# Interface Substitutions in a Nanobody Designed Against Chorismate Mutase

The target is chorismate mutase from *Maribacter*.

Target sequence: MQTEAVYSSDLTFNLEIWKRELKFHLSELDMFQKKLEEIAGREDNGQSSLDLENFQNRILIERDAIGKLLHRCRAKLGNLHSADHYKNIDGQVQYEKRPLYDDLKHYIKLHYDFKEDIMEFFLKWL

Starting nanobody, numbered sequentially along its chain: QVQLVESGGGLVQAGGSLRLSCAASGSISSFAEMGWYRQAPGKQRELVAAISGDGSTNYADSVKGRFTLSRDNAKNTVYLQMNSLKPEDTAVYYCNVDYAEEYWGQGTQVTVSS

Modelled complex:
């Protein structure tokens, strides 16, 4: 465990852009889910039904993972507001830099791997 | 479009209890985070309690052990049980739902008299 003193404003900035990234991924997953549902409604998609189920399961897993990361971001932002009325020139808090960021980076990569797979699948339906 | 309606606020003596409810009208993802923020006059809005889709909770340090957040996904409703209330808890309490989009309630006043 490695905490370091960081400026509250810098930590707030980073948590906010991480939160924005995660919410963008959620909107993408919503778009993909809608398209999968459209494809599933077609009468002649029998040989695609296993792929559809697999992609829908991956979306559920990603939504759960993103939700947990967003919850962690929101928790740290809430703690910063609780400490915030203490006004000083350094405005610093102790923060462990790597755990949340490393988890975020890992899920960003998983999301892009998923996007490659699902866009290849959508190509089959052109 | 989602509308959030808070209820349960009011005036209570220190040491008393209140239970806040927030009902969402409209479709909300079961993965959305729901919770409560509060804002006292002249202060910034601060987190009180939030619950994620998997049931994980986060509480402000100032309310831990006194407030309990719970969620009924079938009714799209979140509840905040507030026990051992202090004058410092006096604020407008806002319901929040956050997923890809963020929604806020109108707020409900909680006043704790000494």

All structures and outcomes here are computed predictions, not laboratory measurements.

## The three CDR loops

The starting nanobody is the first template, the design on which swaps are made. F31L+S56K alters binder Phe31, which lies against target Leu60, Arg63 and Asp64, and binder Ser56, which touches target His71. When the pair is modeled, the complex is essentially unaffected, and the template stays. Leu31 reaches only target Arg63, while Lys56 still meets target His71.

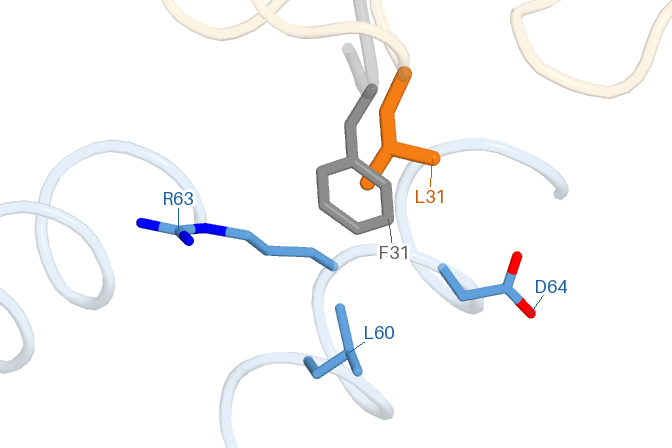
F31L beside target Leu60, Arg63 and Asp64, with the old side chain gray, the new one orange and target residues blue. Throughout, dashed lines are the polar contacts of just the one model drawn; only those that persist from model to model count as bonds in the text.

N58L+E102Q replaces binder Asn58, resting on target Ala75, and binder Glu102, which grazes target Lys23. Predicted binding stays put, and neither swap is kept. Leu58 adds target His71 and Gln102 has no steady partner, apparently with little net effect.

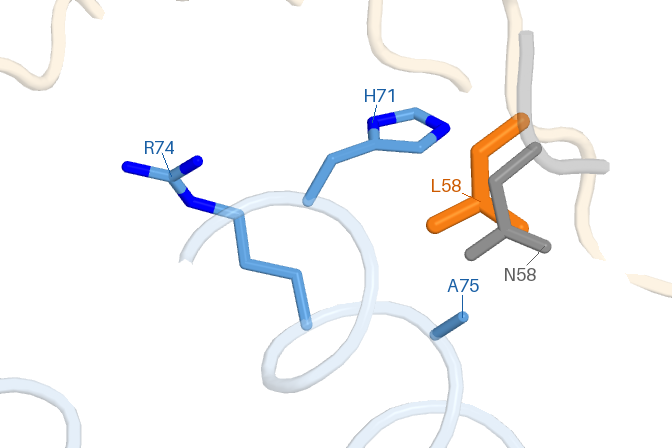
N58L with target His71, Arg74 and Ala75.

T57S+Y99N changes binder Thr57, at the edge of target His71, and binder Tyr99, which touches target Leu26 and hydrogen-bonds to target Arg63. The prediction: a worse binder. The nanobody cannot be placed reliably; losing the large ring is a plausible cause, though the swaps are not separated.

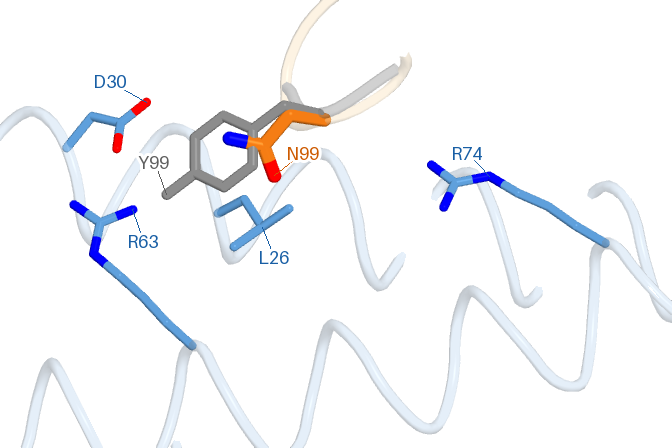
Y99N with target Leu26, Asp30, Arg63 and Arg74.

D98Y+Y99L replaces the same tyrosine along with binder Asp98, which forms salt bridges to target Lys23 and Arg74. In simulations, this design binds far more favorably than the template and takes its place. Tyr98 lies against target Lys23, Leu70 and Arg74, Leu99 keeps only target Leu26, and binder Ser56 gains a backbone hydrogen bond to target His71. Lysine and arginine have long hydrocarbon stems, so this patch may reward nonpolar cover more than an opposite charge.

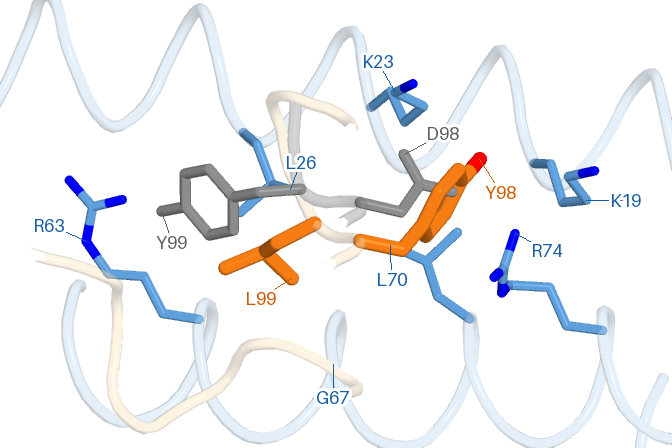
D98Y+Y99L with target Lys23, Leu26, Arg63, Leu70 and Arg74.

## CDR1 and its neighbors

E33D shortens binder Glu33, which hydrogen-bonds to target His71 and forms a salt bridge with target Arg74. This design is expected to bind the target far worse, and its placement is uncertain. Since the charge is preserved, reach is probably what the aspartate lacks.

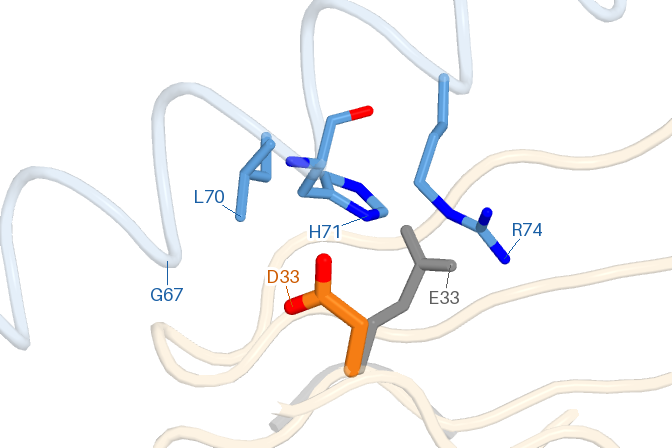
E33D laid onto the template's pose, near target His71 and Arg74.

F31E+E33R puts an acid in place of the binder ring covering target Leu60, Arg63 and Asp64, and reverses the charge facing target Arg74. The pair is predicted to be strongly affinity-reducing. No dependable pose emerges; repulsion between the arginines and loss of the ring could both contribute.

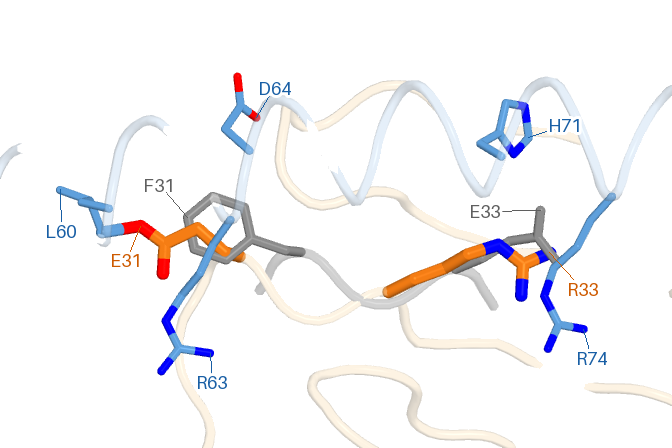
F31E+E33R with target Leu60, Arg63, Asp64, His71 and Arg74.

F31I+L99Y exchanges that same ring for a branched chain and restores tyrosine at binder position 99, where leucine touches target Leu26. When modeled, the complex is greatly destabilized. Without a trustworthy pose, contacts cannot show which swap is responsible.

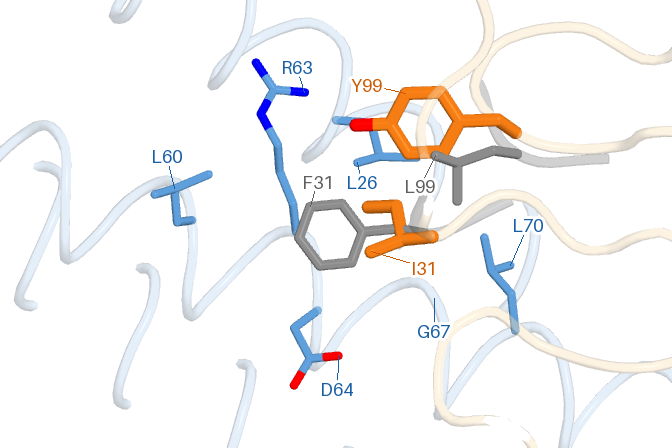
F31I+L99Y laid onto the template's pose, near target Leu26, Leu60, Arg63 and Asp64.

S56K+A100L enlarges binder Ser56, with its backbone bond to target His71, and binder Ala100, which sits against target Leu26. Predicted binding drops sharply, and the arrangement is unresolved. One of these sites may have little room for bulk.

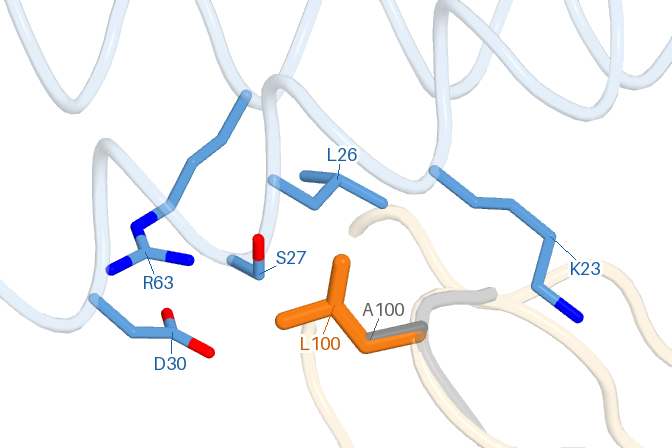
A100L laid onto the template's pose, near target Lys23, Leu26 and Ser27.

S52L+A100L combines the same alanine swap with one at binder Ser52, which contacts target His71. The computed result: a much worse binder. Leu52 touches target Lys68 and His71, and Leu100 trades target Leu26 for Lys23. Binder Asn58 loses target Ala75, while binder Asp54 comes near the like-charged target Asp64. These scattered changes suggest that the added bulk displaces the nanobody.

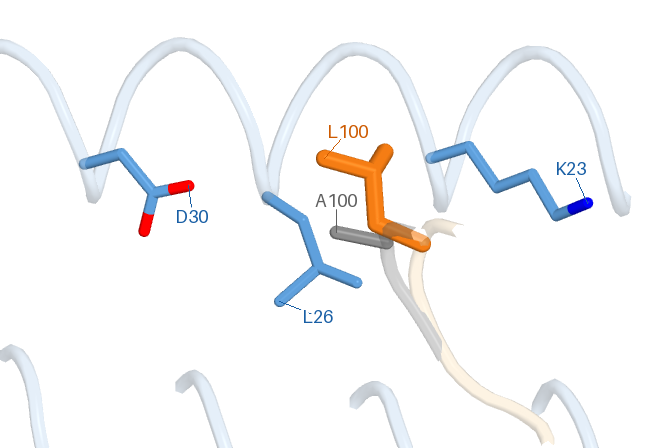
A100L with target Lys23, Leu26 and Asp30.

F31W+E33S enlarges the binder ring over target Leu60, Arg63 and Asp64 and removes the carboxylate linking target His71 and Arg74. The simulated design binds far less favorably than the template and finds no convincing position. Serine probably cannot replace that link, and tryptophan's own effect is unknown.

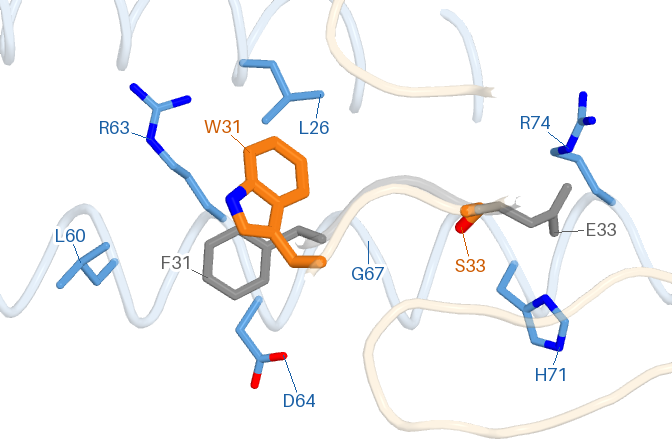
F31W+E33S laid onto the template's pose, near target Leu60, Arg63, His71 and Arg74.

E33N+N96W alters two binder partners of target Arg74, the salt-bridging Glu33 and the hydrogen-bonding Asn96. This design is predicted to bind far worse. Its contacts cannot be assigned, but removing the charge and adding a bulky ring would plausibly leave the arginine poorly accommodated.

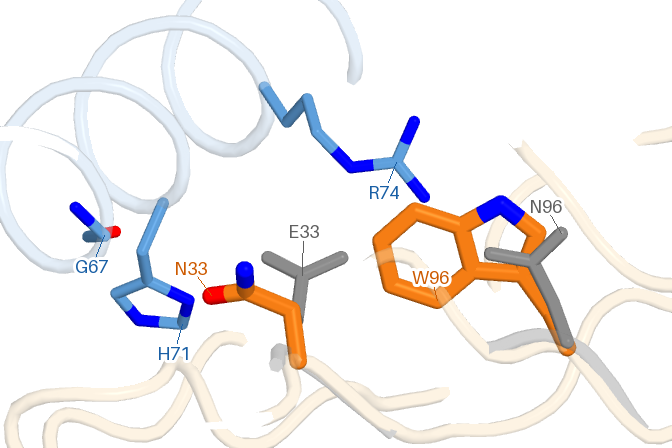
E33N+N96W laid onto the template's pose, near target Gly67, His71 and Arg74.

F31L+S56K is now made on the template carrying D98Y+Y99L, where Phe31 still covers target Leu60, Arg63 and Asp64 and the Ser56 backbone bonds to target His71. Here the pair is computed to be strongly affinity-reducing, with no reliable pose. Because it is neutral in the starting nanobody, tolerance of these swaps appears to depend on CDR3.

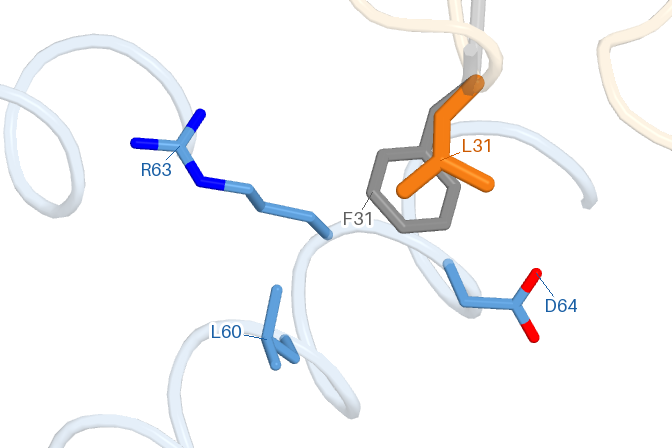
F31L with target Leu60, Arg63 and Asp64.

## CDR2 and the surface around target Arg74

A50L+N58Y enlarges binder Ala50, which only brushes target His71, and binder Asn58, on target Ala75. When the pair is modeled, the complex is stabilized, and this design becomes the template. Leu50 meets target Arg74, while Tyr58 spans target Ala75 and Asn79 and hydrogen-bonds to the latter. Broader coverage of the helix seems to outweigh the loss of binder Ser56's backbone bond, although neither swap can be credited alone.

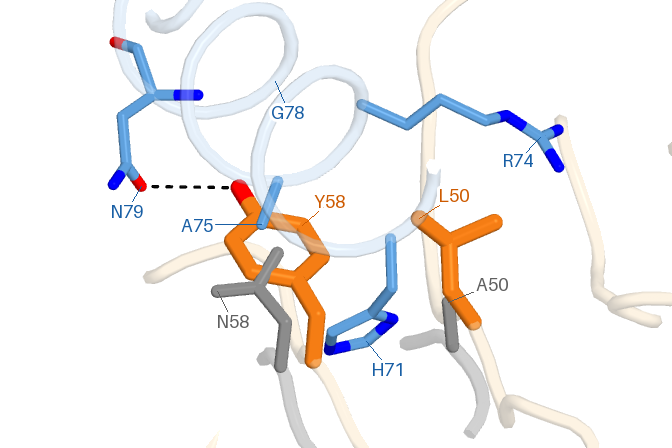
A50L+N58Y with target His71, Arg74, Ala75 and Asn79.

F31L+Y98F replaces the binder ring on target Leu60, Arg63 and Asp64 and removes the hydroxyl from binder Tyr98, on target Lys23, Leu70 and Arg74. Predicted binding goes down. Phe98 keeps its partners and adds target Lys19, whereas Leu31 retains only target Arg63, making position 31 the likelier cause.

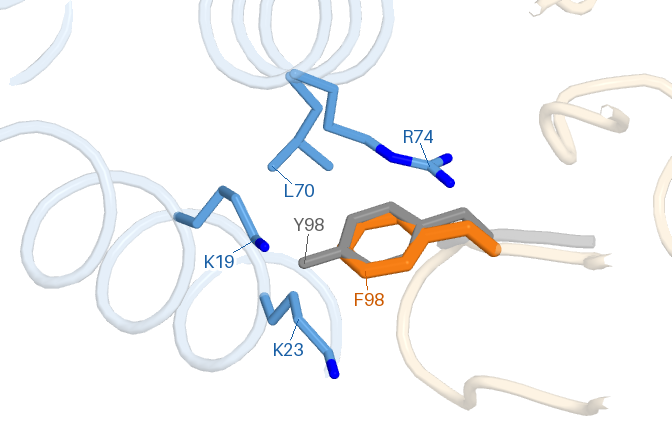
Y98F with target Lys19, Lys23, Leu70 and Arg74.

Y58F+Y98L removes the binder hydroxyl near target Asn79 and the binder ring over target Lys23, Leu70 and Arg74. The prediction: little change in binding, so the template stays. Both new side chains keep their neighbors, the hydrogen bond to target Asn79 disappears, and binder Ala100 gains target Ser27. Nonpolar contact thus seems to matter more than either hydroxyl.

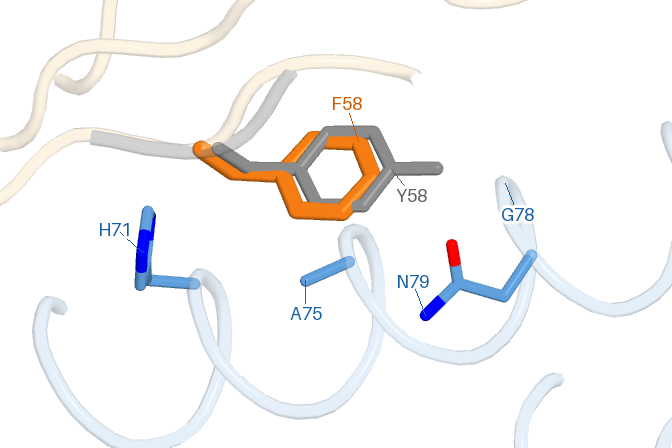
Y58F with target His71, Ala75, Gly78 and Asn79.

E33I places a hydrophobic side chain where binder Glu33 bonds to target His71 and Arg74. In simulations it binds far less favorably than the template and has no well-defined pose. The likely reason is that isoleucine can make neither polar interaction.

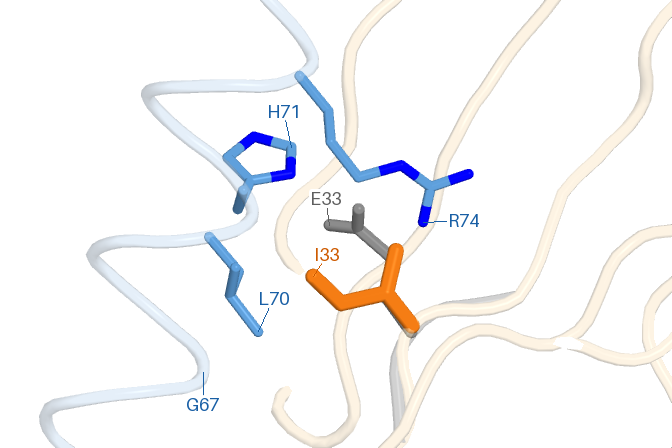
E33I laid onto the template's pose, near target Leu70, His71 and Arg74.

## The target helix from Leu60 to Arg74

L99Y alone changes binder Leu99, which touches only target Leu26. This design is expected to bind better and becomes the template. Tyr99 lies against target Leu26 and Arg63 and hydrogen-bonds to the Arg63 backbone, probably helping by engaging two helical segments at once. In hindsight, D98Y likely drives the gain from D98Y+Y99L, and F31I the loss from F31I+L99Y, although the templates differ.

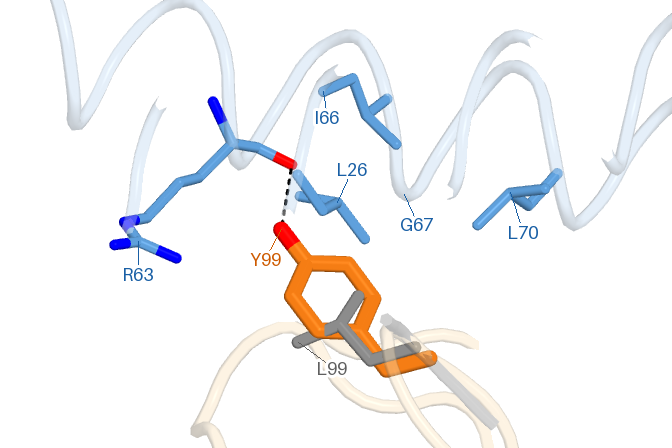
L99Y with target Leu26, Arg63, Ile66, Gly67 and Leu70.

F31M substitutes a flexible chain for the binder ring on target Leu60, Arg63 and Asp64. The swap is predicted to be affinity-reducing. Met31 loses target Leu60, and binder Tyr99's hydrogen bond moves from the backbone of target Arg63 to its side chain. Like leucine, methionine appears to cover this patch incompletely.

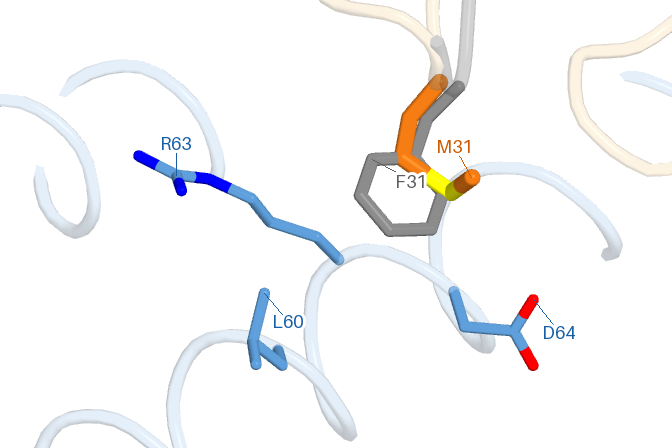
F31M with target Leu60, Arg63 and Asp64.

E33S+D54Q neutralizes binder Glu33, the partner of target His71 and Arg74, and binder Asp54, which rests on target Lys68. The modeled complex is greatly destabilized and its geometry uncertain. Losing Glu33 may be explanation enough, though a contribution from D54Q cannot be excluded.

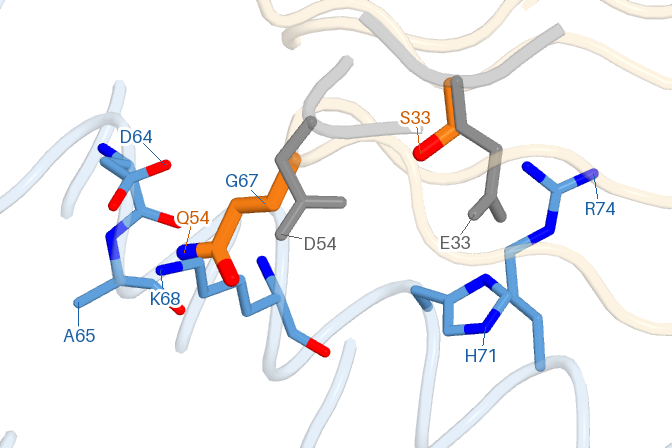
E33S+D54Q laid onto the template's pose, near target Lys68, His71 and Arg74.

## The interface as a whole

The best design carries A50L+N58Y+D98Y, with the original Tyr99 restored. Its interface is confidently modeled, and it is predicted to bind far better than the starting nanobody.

Final sequence: QVQLVESGGGLVQAGGSLRLSCAASGSISSFAEMGWYRQAPGKQRELVALISGDGSTYYADSVKGRFTLSRDNAKNTVYLQMNSLKPEDTAVYYCNVYYAEEYWGQGTQVTVSS

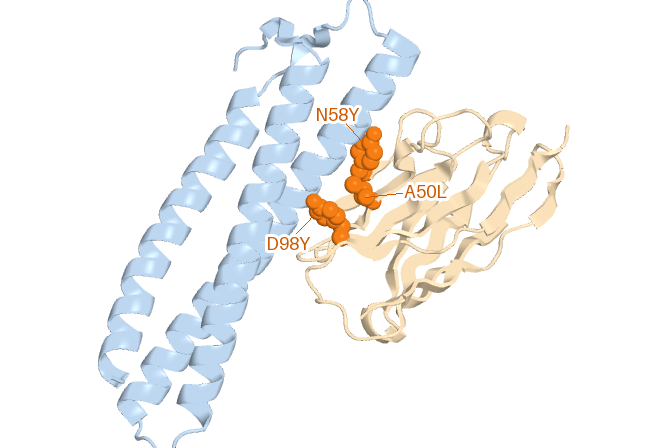
The final complex, with the target pale blue, the binder pale orange and side chains that differ from the start as orange spheres.

The predictions favor a polar center surrounded by large, mostly nonpolar side chains. At the center, binder Glu33 supplies the charge and reach to engage target His71 and Arg74, while binder Tyr37 and Asn96 also hydrogen-bond to that arginine.

Around it, the models prefer binder Phe31 on target Leu60, Arg63 and Asp64, and binder Tyr99 between target Leu26 and Arg63. Binder position 98 appears to suit a large uncharged residue across target Lys23, Leu70 and Arg74. Binder Leu50, together with an aromatic residue at 58, extends coverage from target Arg74 to Asn79. The pair Phe58 and Leu98 does about as well as the two tyrosines.

The predictions argue against replacing binder Glu33, even with aspartate, and against giving up Phe31 or Tyr99. They also suggest avoiding bulk at binder positions 52, 96 and 100 and lysine at 56, although that evidence comes only from paired swaps.